Target, nitrogen fixation protein NifZ from a Rhodocyclaceae bacterium: MDESRFRIGEMVFASARILNDGGLPDLALDAVIAEAGSKGVVVRCGHLAELPDAEVFLVRFEDAGGTLGPPVGCLAEELASAPPA

Starting nanobody, numbered sequentially along the chain: EVQLVESGGGLVKPGGSLRLSCAASGFTISNKLLAWFRQAPGKEREFVSAIFSSGITHYADSVKGRFTISRDNAKNSLYLQMNSLRAEDTAVYYCAALQLGFRGPYIDWDSFYWGQGTLVTVSS

Co-folded model of the target and the binder:
């Protein structure tokens, strides 16, 4: 239960545009998942099985209508606790 | 078919440098999580470095400041610049690419495509 950079339930914002790398098979490769500044909520914290030191956060981003999308894997460096300036 | 081919390994003295290359075919590296791992004789494979689709890089503590991961999208190749080499860096180095993509919800069940490895020996 080590402290993570973000916690489950925390509201976060994309620091940069987030694209599908093929891990979301219902979206085209390189489809935009979230624009920079998009708001989302952390629903899970973890790490990749082969990269145990790399924290990964599953985030559900709001679409234009405010509806939460699917959980999306993000690095801490791709998220911010506050809206961009 | 995904294929990863490492090269650039060899014998080097402590304090020396090597640059490893990994040529990828069957996918475009620019949108993939790519990594280097290494395995010393009698030890488990261990993480060395990763470069994510966004360009963010991560390093194992044992190599920070000495190794630099990079990619060349035009050549569809991944590199590992290894400086200030030590005997403990002796291992077979493997290039790897994430099969299912980093963005998916199955992050705990990920597996990698692996190259065949290139031997690096650091010895006097």
């Amino acid at each position: 239960m080590d402290e993570s950079r973000f916690r489950i339930g925390e509201m976060v914002f994309a620091s940069a545009r987030i694209l599908n790398d093929g891990g979301l098979p219902d979206l085209a490769l390189d489809a935009v998942i979230a624009e920079a500044g998009s708001k989302g909520v952390v629903v899970r914290c973890g790490h990749l099985a082969e990269l145990p030191d790399a924290e990964v956060f599953l985030v559900r981003f709001e679409d234009a209508g405010g509806t939460l999308g699917p959980p999306v894997g993000c690095l801490a460096e791709e998220l911010a606790s506050a809206p961009p300036a | 078919e995904v294929q990863l081919v490492e090269s650039g390994g060899g014998l080097v003295k402590p304090g020396g440098s090597l640059r490893l290359s990994c040529a990828a075919s069957g996918f475009t590296i620019s949108n993939k999580l790519l990594a280097w791992f290494r395995q010393a004789p009698g030890k488990e494979r261990e993480f060395v470095s990763a470069i994510f689709s966004s360009g963010i890089t991560h390093y194992a503590d044992s190599v920070k400041g000495r190794f630099t991961i990079s990619r060349d999208n035009a050549k569809n190749s991944l590199y590992l610049q290894m400086n200030s080499l030590r005997a403990e860096d002796t291992a077979v180095y493997y290039c790897a690419a994430l099969q299912l993509g980093f963005r998916g919800p199955y992050i705990d069940w990920d597996s990698f495509y692996w190259g065949q490895g290139t031997l690096v020996t650091v010895s006097s």

Every verdict on binding here is a prediction drawn from a modelled interface, with structures and outcomes alike computed rather than measured.

## Mutant 1: H58D, F102W, R103V

In the binder's CDR2, H58 touches target A54 and hydrogen-bonds to target E77. In CDR3, F102 lies against target L48, V56 and G73–L75, while R103 forms a salt bridge with target E78 and hydrogen bonds with target L19, D21 and G73. Predicted effect on NifZ binding: strongly unfavorable.

No reliable pose emerges. Losing the arginine's network or placing an acid near target E77 could be costly, but the mutations cannot be judged separately. The starting design remains the current lead.

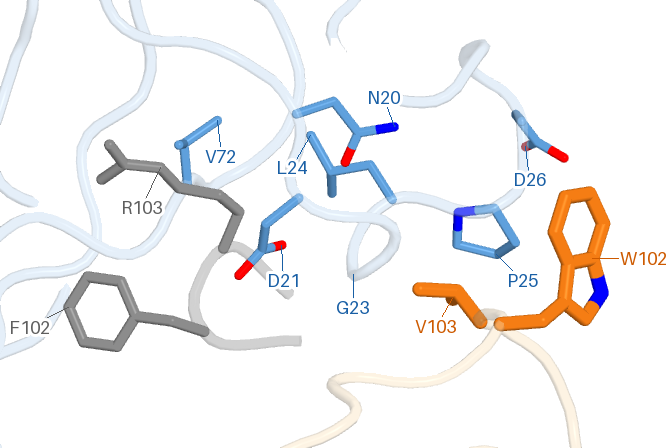
R103V and F102W laid onto the earlier pose, with old side chains gray, new ones orange, and target residues including D21, G23 and V72 blue. Throughout, dashed lines are the polar contacts of just the one model drawn; the discussion ignores those that don't recur across predictions.

## Mutant 2: L33F, R103N, P105N

L33 in CDR1 rests on target L51. R103 has its polar network plus packing against target I18, I33 and V72, and P105 in CDR3 only grazes target G23, L24, L58 and P71. By prediction, this mutant should bind less tightly than the current lead.

Its placement is uncertain. Asparagine is short and neutral, so it probably cannot replace the salt bridge to target E78, though the other mutations may contribute.

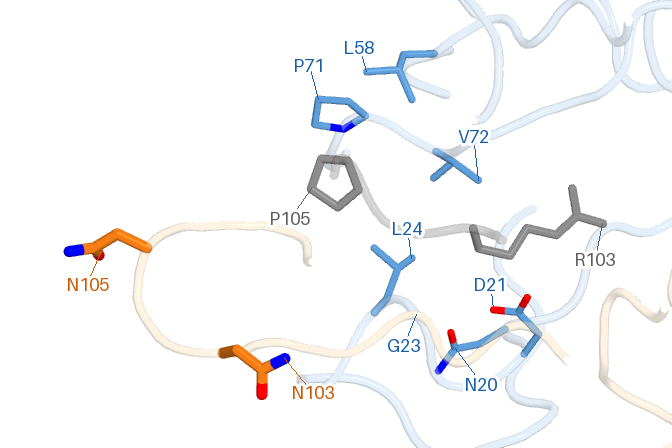
R103N and P105N laid onto the earlier pose, near target D21, G23, L58 and P71.

## Mutant 3: G101Y

G101 in CDR3 has no side chain and only brushes target D21 and G23. With G101Y, the prediction is that the binder may well bind far more avidly.

The tyrosine packs along target D21, G22 and G23. Glycines leave their backbone accessible, and a flat ring likely suits that surface by covering it closely. G101Y is carried forward in the current lead.

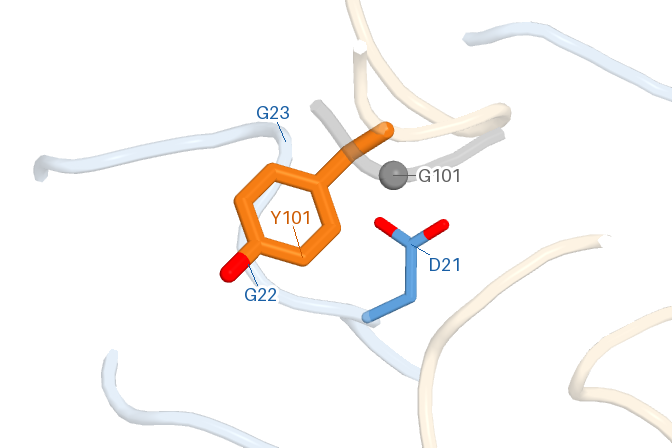
G101Y beside target D21, G22 and G23.

## Mutant 4: L33W, Y101L, F102W

In the current lead, L33 lightly touches target L48, Y101 covers target D21–G23, and F102 sits against target V56 and G73–L75. Should these mutations be made, predicted recognition of NifZ will deteriorate sharply.

The modelled complex is too uncertain to read contacts from. The tryptophans may crowd the interface, and leucine gives up the flat ring at 101, but no one cause is isolated.

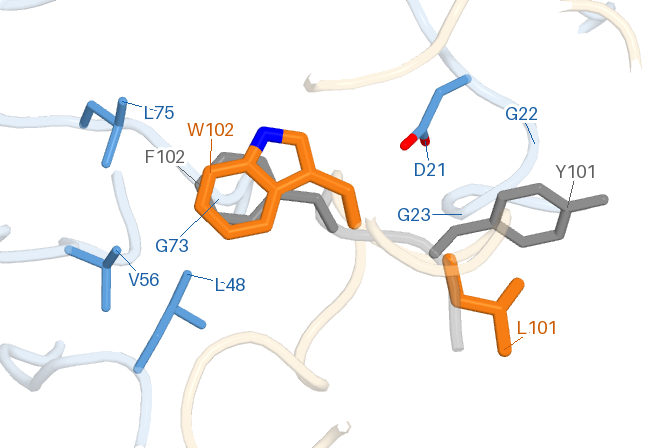
F102W and Y101L with target D21–G23, V56, G73 and L75.

## Mutant 5: I56L, F102H, P105M

I56 in CDR2 contacts target L75 and E78, F102 occupies the patch around target V56 and C74, and P105 skims target G23, L58 and P71. Computed effect on binding: strongly unfavorable.

The mutant has no well-defined position on NifZ. A smaller, more polar ring at 102 may suit that largely nonpolar patch poorly, although the accompanying mutations could also matter.

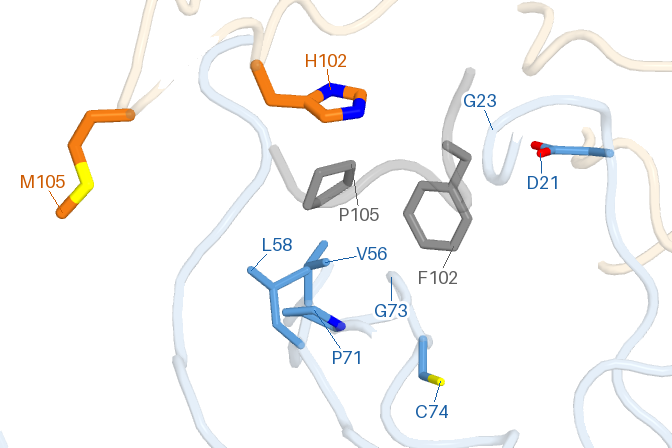
F102H and P105M laid onto the earlier pose, with target V56, L58, P71 and C74.

## Mutant 6: F102W

F102 packs against target V56, G73, C74 and L75, and its backbone hydrogen-bonds to target D21. The F102W mutant is expected to bind much less tightly than the current lead.

Tryptophan keeps the backbone bond and the contacts with target G73–L75, but loses target V56. Binder R103 also comes away from target V72, while binder D110 gains target E50. The larger ring probably fits poorly and disturbs its neighbour, which could account for part of the losses in mutants 1 and 4.

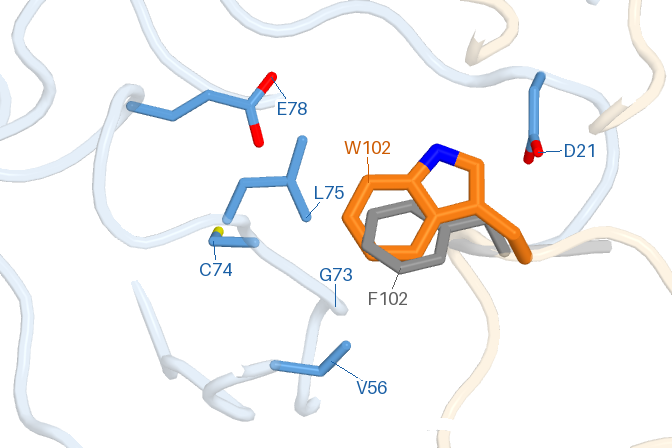
F102W among target D21, V56, G73, C74 and L75.

## Mutant 7: Y101L, R103T, D108N

All three positions are in CDR3. Y101 lies along target D21–G23, while R103 and D108 form salt bridges with target E78 and R44, respectively. With these mutations, the modelled binder may well bind far less avidly.

No dependable pose is found. The mutant gives up a ring and the charges needed for those salt bridges, and any of these losses could contribute.

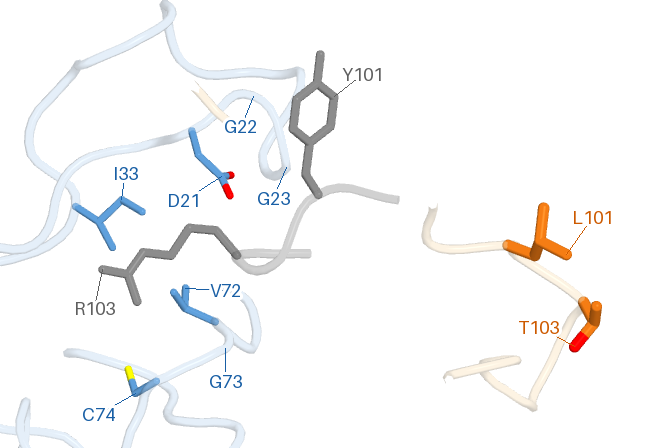
R103T and Y101L laid onto the earlier pose, near target D21–G23, I33 and V72.

## Mutant 8: S53R

S53 in CDR2 makes only glancing contact with target D21. Should S53R be made, recognition of the target is predicted to deteriorate.

The arginine packs against target D21 and L29 and forms a salt bridge with target D30. However, binder N31 loses its own contacts with target D21 and L29. The long side chain seems to displace existing packing, and a salt bridge may not repay the cost of ordering it and stripping away its water.

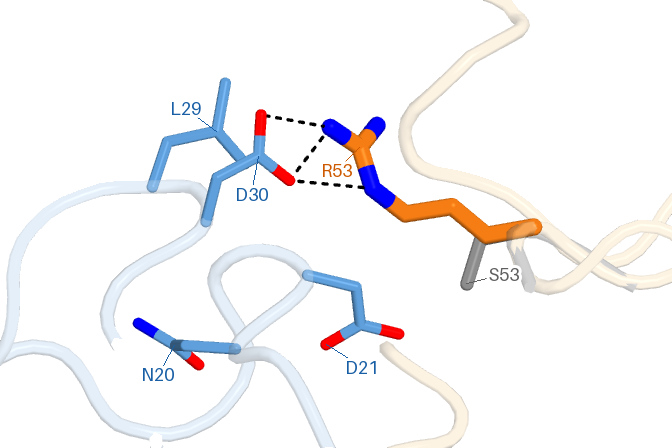
S53R with target N20, D21, L29 and D30.

## Mutant 9: H58Y, P105V, Y106E

H58 touches target A54 and hydrogen-bonds to target E77. In CDR3, P105 grazes target G23, L58 and P71, and Y106 just reaches target L58. Predicted effect on NifZ binding: favorable.

Y58 retains the hydrogen bond and spreads across target D53, A54, L75 and E77. V105 packs against target L48, which E106 only brushes. Further along CDR3, D108 gains a backbone-to-backbone hydrogen bond with target H47, and D110 packs against target E50 and bonds to its backbone. Both the broader ring and a resettled loop plausibly help, though their shares are unknown. All three mutations join G101Y in the current lead.

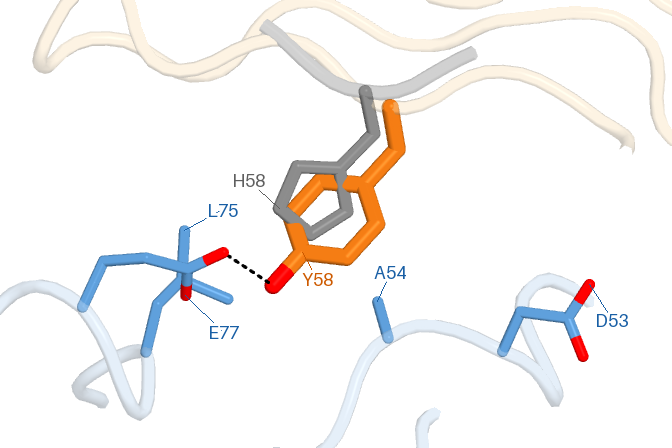
H58Y with target D53, A54, L75 and E77.

## Mutant 10: F102E

The F102 ring still rests on target V56 and G73–L75. By prediction, F102E should bind much less tightly than the current lead.

The backbone bond to target D21 survives, but the packing disappears and the new carboxylate sits close to that same acidic residue. Lost nonpolar contact and charge repulsion likely act together, outweighing a new hydrogen bond from binder N31 to the backbone of target D21.

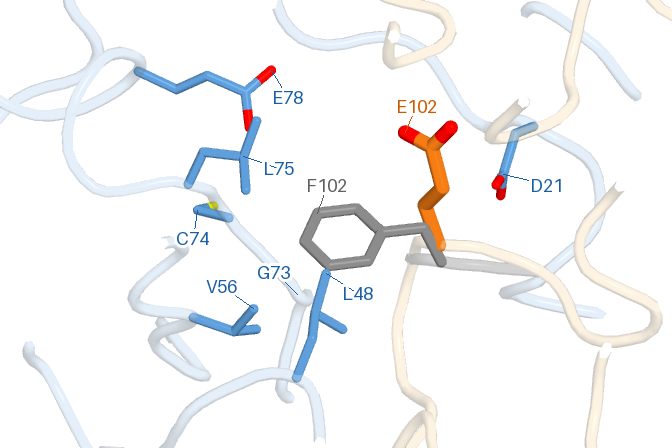
F102E among target D21, V56, G73–L75 and E78.

## Mutant 11: Y101P

Y101 lies against target D21, G22 and G23. With Y101P, the calculation suggests that the binder may well bind less avidly.

Proline touches the same target residues, so the contacts alone do not explain the drop. Its small ring may cover less surface, or its restricted backbone may strain the loop.

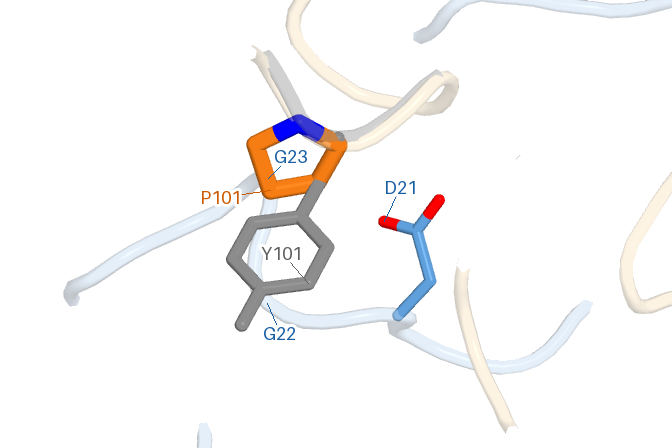
Y101P beside target D21, G22 and G23.

## Mutant 12: F102L

F102 spans target V56, G73, C74 and L75, and leucine offers a nonpolar side chain without the ring. Should F102L be made, computed recognition of NifZ will deteriorate greatly.

Leucine keeps the backbone bond to target D21 and most of the packing, but misses target C74. Binder Y58 also loses target L75. Taken with the tryptophan and glutamate results, this suggests that the site selects for phenylalanine's size and shape as well as its hydrophobicity.

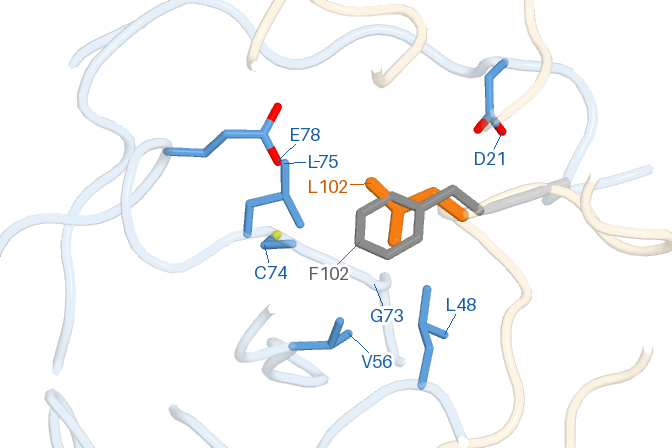
F102L among target L48, V56, G73, C74 and L75.

## Mutant 13: S53D, Y58F, F102G

S53 lightly touches target D21. Y58 covers target D53, A54 and L75 and hydrogen-bonds to target E77, while F102 sits on target V56 and G73–L75. Modelled effect on binding: strongly unfavorable.

The pose is unresolved. Removing the side chain at 102 is a likely cause, given the single mutants there. Losing the hydroxyl of binder Y58 and adding an acid near target D21 may compound it.

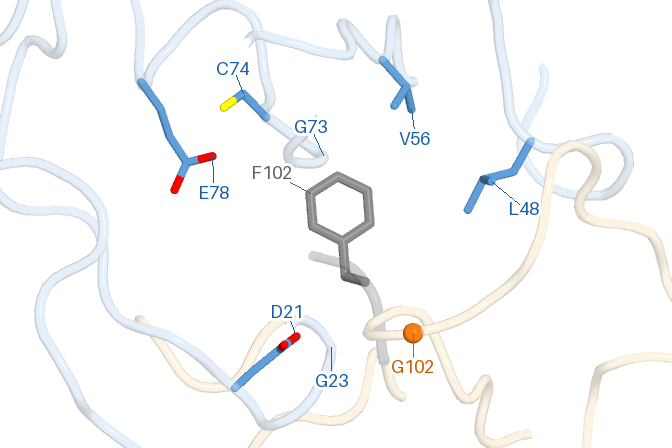
F102G laid onto the earlier pose, with target D21, V56, G73 and C74.

## Mutant 14: N31Q, L33F, I56W

In CDR1, N31 contacts target D21 and L33 contacts target L51. In CDR2, I56 meets target L75 and E78. This mutant is predicted to bind much less tightly than the current lead.

No trustworthy arrangement emerges, even with the CDR3 sequence intact. Each mutation enlarges a side chain already touching NifZ, so crowding is plausible, but it cannot be assigned to one position.

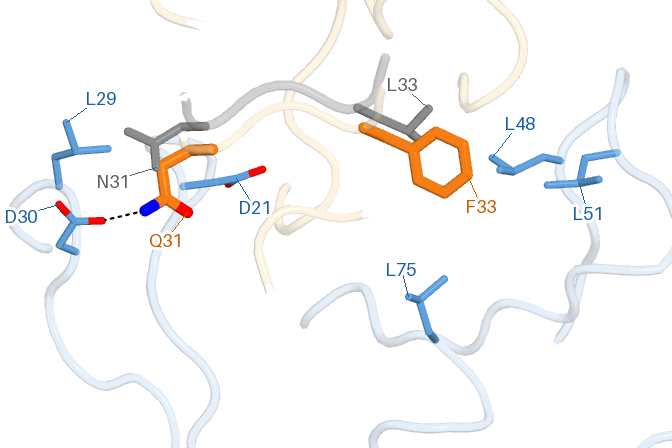
N31Q and L33F with target D21, L29, L48 and L51.

## Mutant 15: L100G, Y101G, V105L

Within CDR3, L100 has no lasting contact with NifZ, Y101 covers target D21–G23, and V105 rests on target L48. With these mutations, the modelled binder may well bind far less avidly.

G100 likewise makes no stable contact, G101 only skims target D21–G23, and L105 merely grazes target L48 and L58. CDR2 contacts also rearrange, with binder Y58 losing its packing against target L75 and E77. Thinner packing and a loop loosened by adjacent glycines may both contribute.

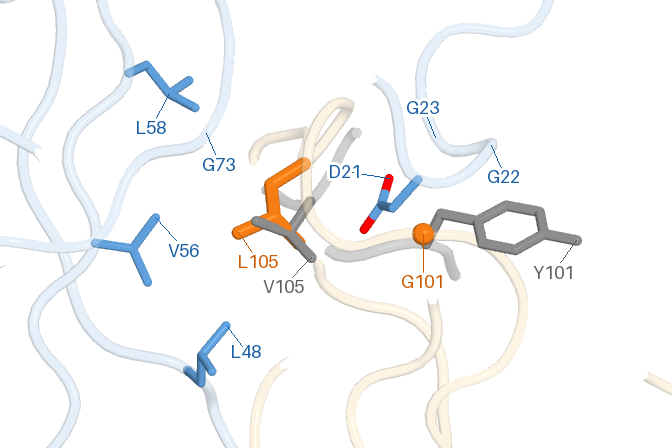
Y101G and V105L with target D21–G23, L48 and L58.

## Mutant 16: S53R, Y58H, Y101P

S53 brushes target D21, Y58 spans target D53, A54, L75 and E77, and Y101 lines target D21–G23. Should these mutations be made, predicted recognition will deteriorate markedly.

H58 keeps target A54 and the hydrogen bond to target E77, but lacks tyrosine's wider packing. R53 again pairs with target D30 as binder N31 loses target D21, and P101 still touches target D21–G23. S53R and Y101P are each unfavorable alone, so the cost of Y58H itself stays unknown.

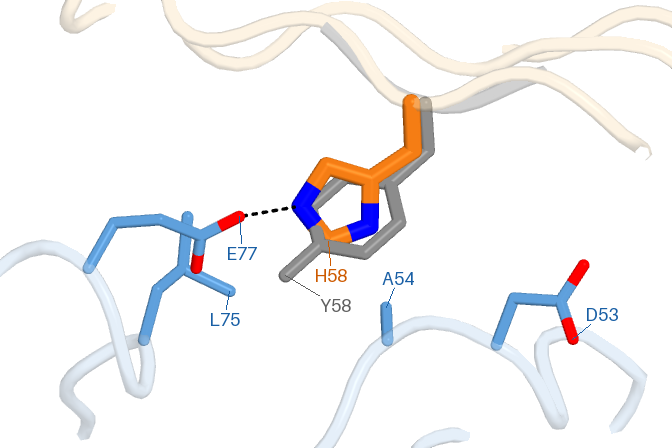
Y58H with target D53, A54, L75 and E77.

## Mutant 17: D108A

In the current lead, the backbone of D108 hydrogen-bonds to the backbone of target H47. Predicted effect of D108A on binding: unfavorable.

Alanine holds no persistent contact, and binder D110 loses its packing and hydrogen bond with target E50. Since alanine has the same backbone groups, the aspartate probably helps position this stretch of CDR3. Attraction to target R44, its salt-bridge partner in earlier leads, may play a part.

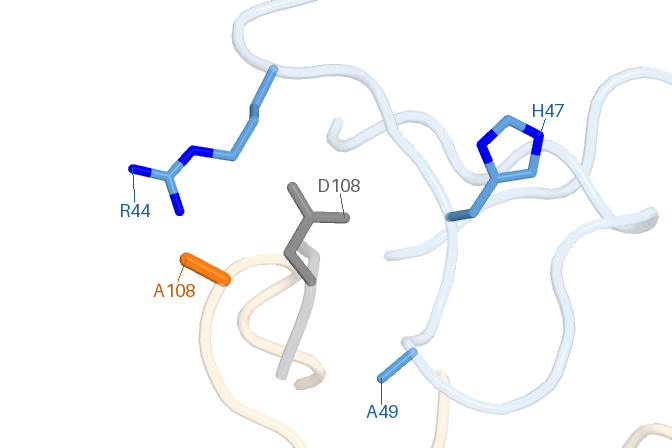
D108A with target R44, H47 and A49.

## Mutant 18: V105T

V105 packs against target L48, and threonine replaces one of its methyl groups with a hydroxyl. By prediction, V105T should bind much less tightly than the current lead.

T105 contacts target P71 instead. Binder L33, R103 and I107 lose target L51, I18 and C45, respectively, and binder D61 approaches the like-charged target D53. Binder A50 and F52 gain some packing, apparently too little to compensate. The hydroxyl may be poorly tolerated beside target L48, shifting the wider interface.

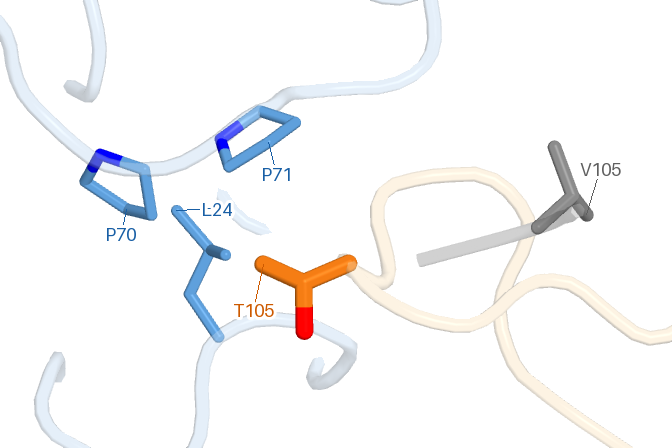
V105T, with the old binder laid onto the new pose, near target L24, P70 and P71.

## What the predictions favor

The best design is mutant 9, which carries H58Y, G101Y, P105V and Y106E. It is predicted to bind far better than the starting nanobody, and its interface is modelled with confidence.

Final sequence: EVQLVESGGGLVKPGGSLRLSCAASGFTISNKLLAWFRQAPGKEREFVSAIFSSGITYYADSVKGRFTISRDNAKNSLYLQMNSLRAEDTAVYYCAALQLYFRGVEIDWDSFYWGQGTLVTVSS

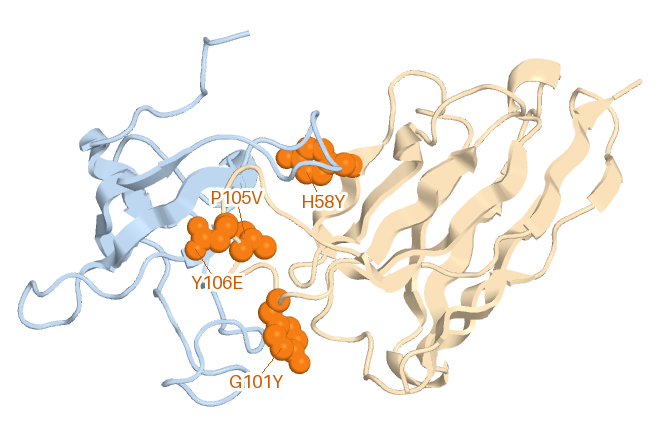
The whole final complex, with the target pale blue, the binder pale orange and side chains that differ from the start as orange spheres.

CDR3 carries most of the modelled interface. The predictions favor tyrosine at 101 to cover target D21–G23, and phenylalanine at 102 to fit target V56 and G73–L75. They also favor keeping R103, which bonds to the target backbone and pairs with target E78, although it is only ever mutated alongside other positions. A small nonpolar valine at 105 suits target L48, and aspartate at 108 appears to help hold the loop along target H47–E50. Binder I107 and D110 add contacts but are untested.

Outside CDR3, the favored design has tyrosine at 58, combining broad packing with a hydrogen bond to target E77, though its benefit is not separated from those of P105V and Y106E. Binder L33 and F47 supply nonpolar contact with target L51, as binder F52 and I56 do with target L75.

The predictions argue against a larger, smaller or acidic side chain at binder position 102, proline at 101, threonine at 105, alanine at 108, arginine at 53, and enlarging 31, 33 and 56 together. Overall, they favor extending close packing where contact is thin while preserving the fit of binder F102 and R103.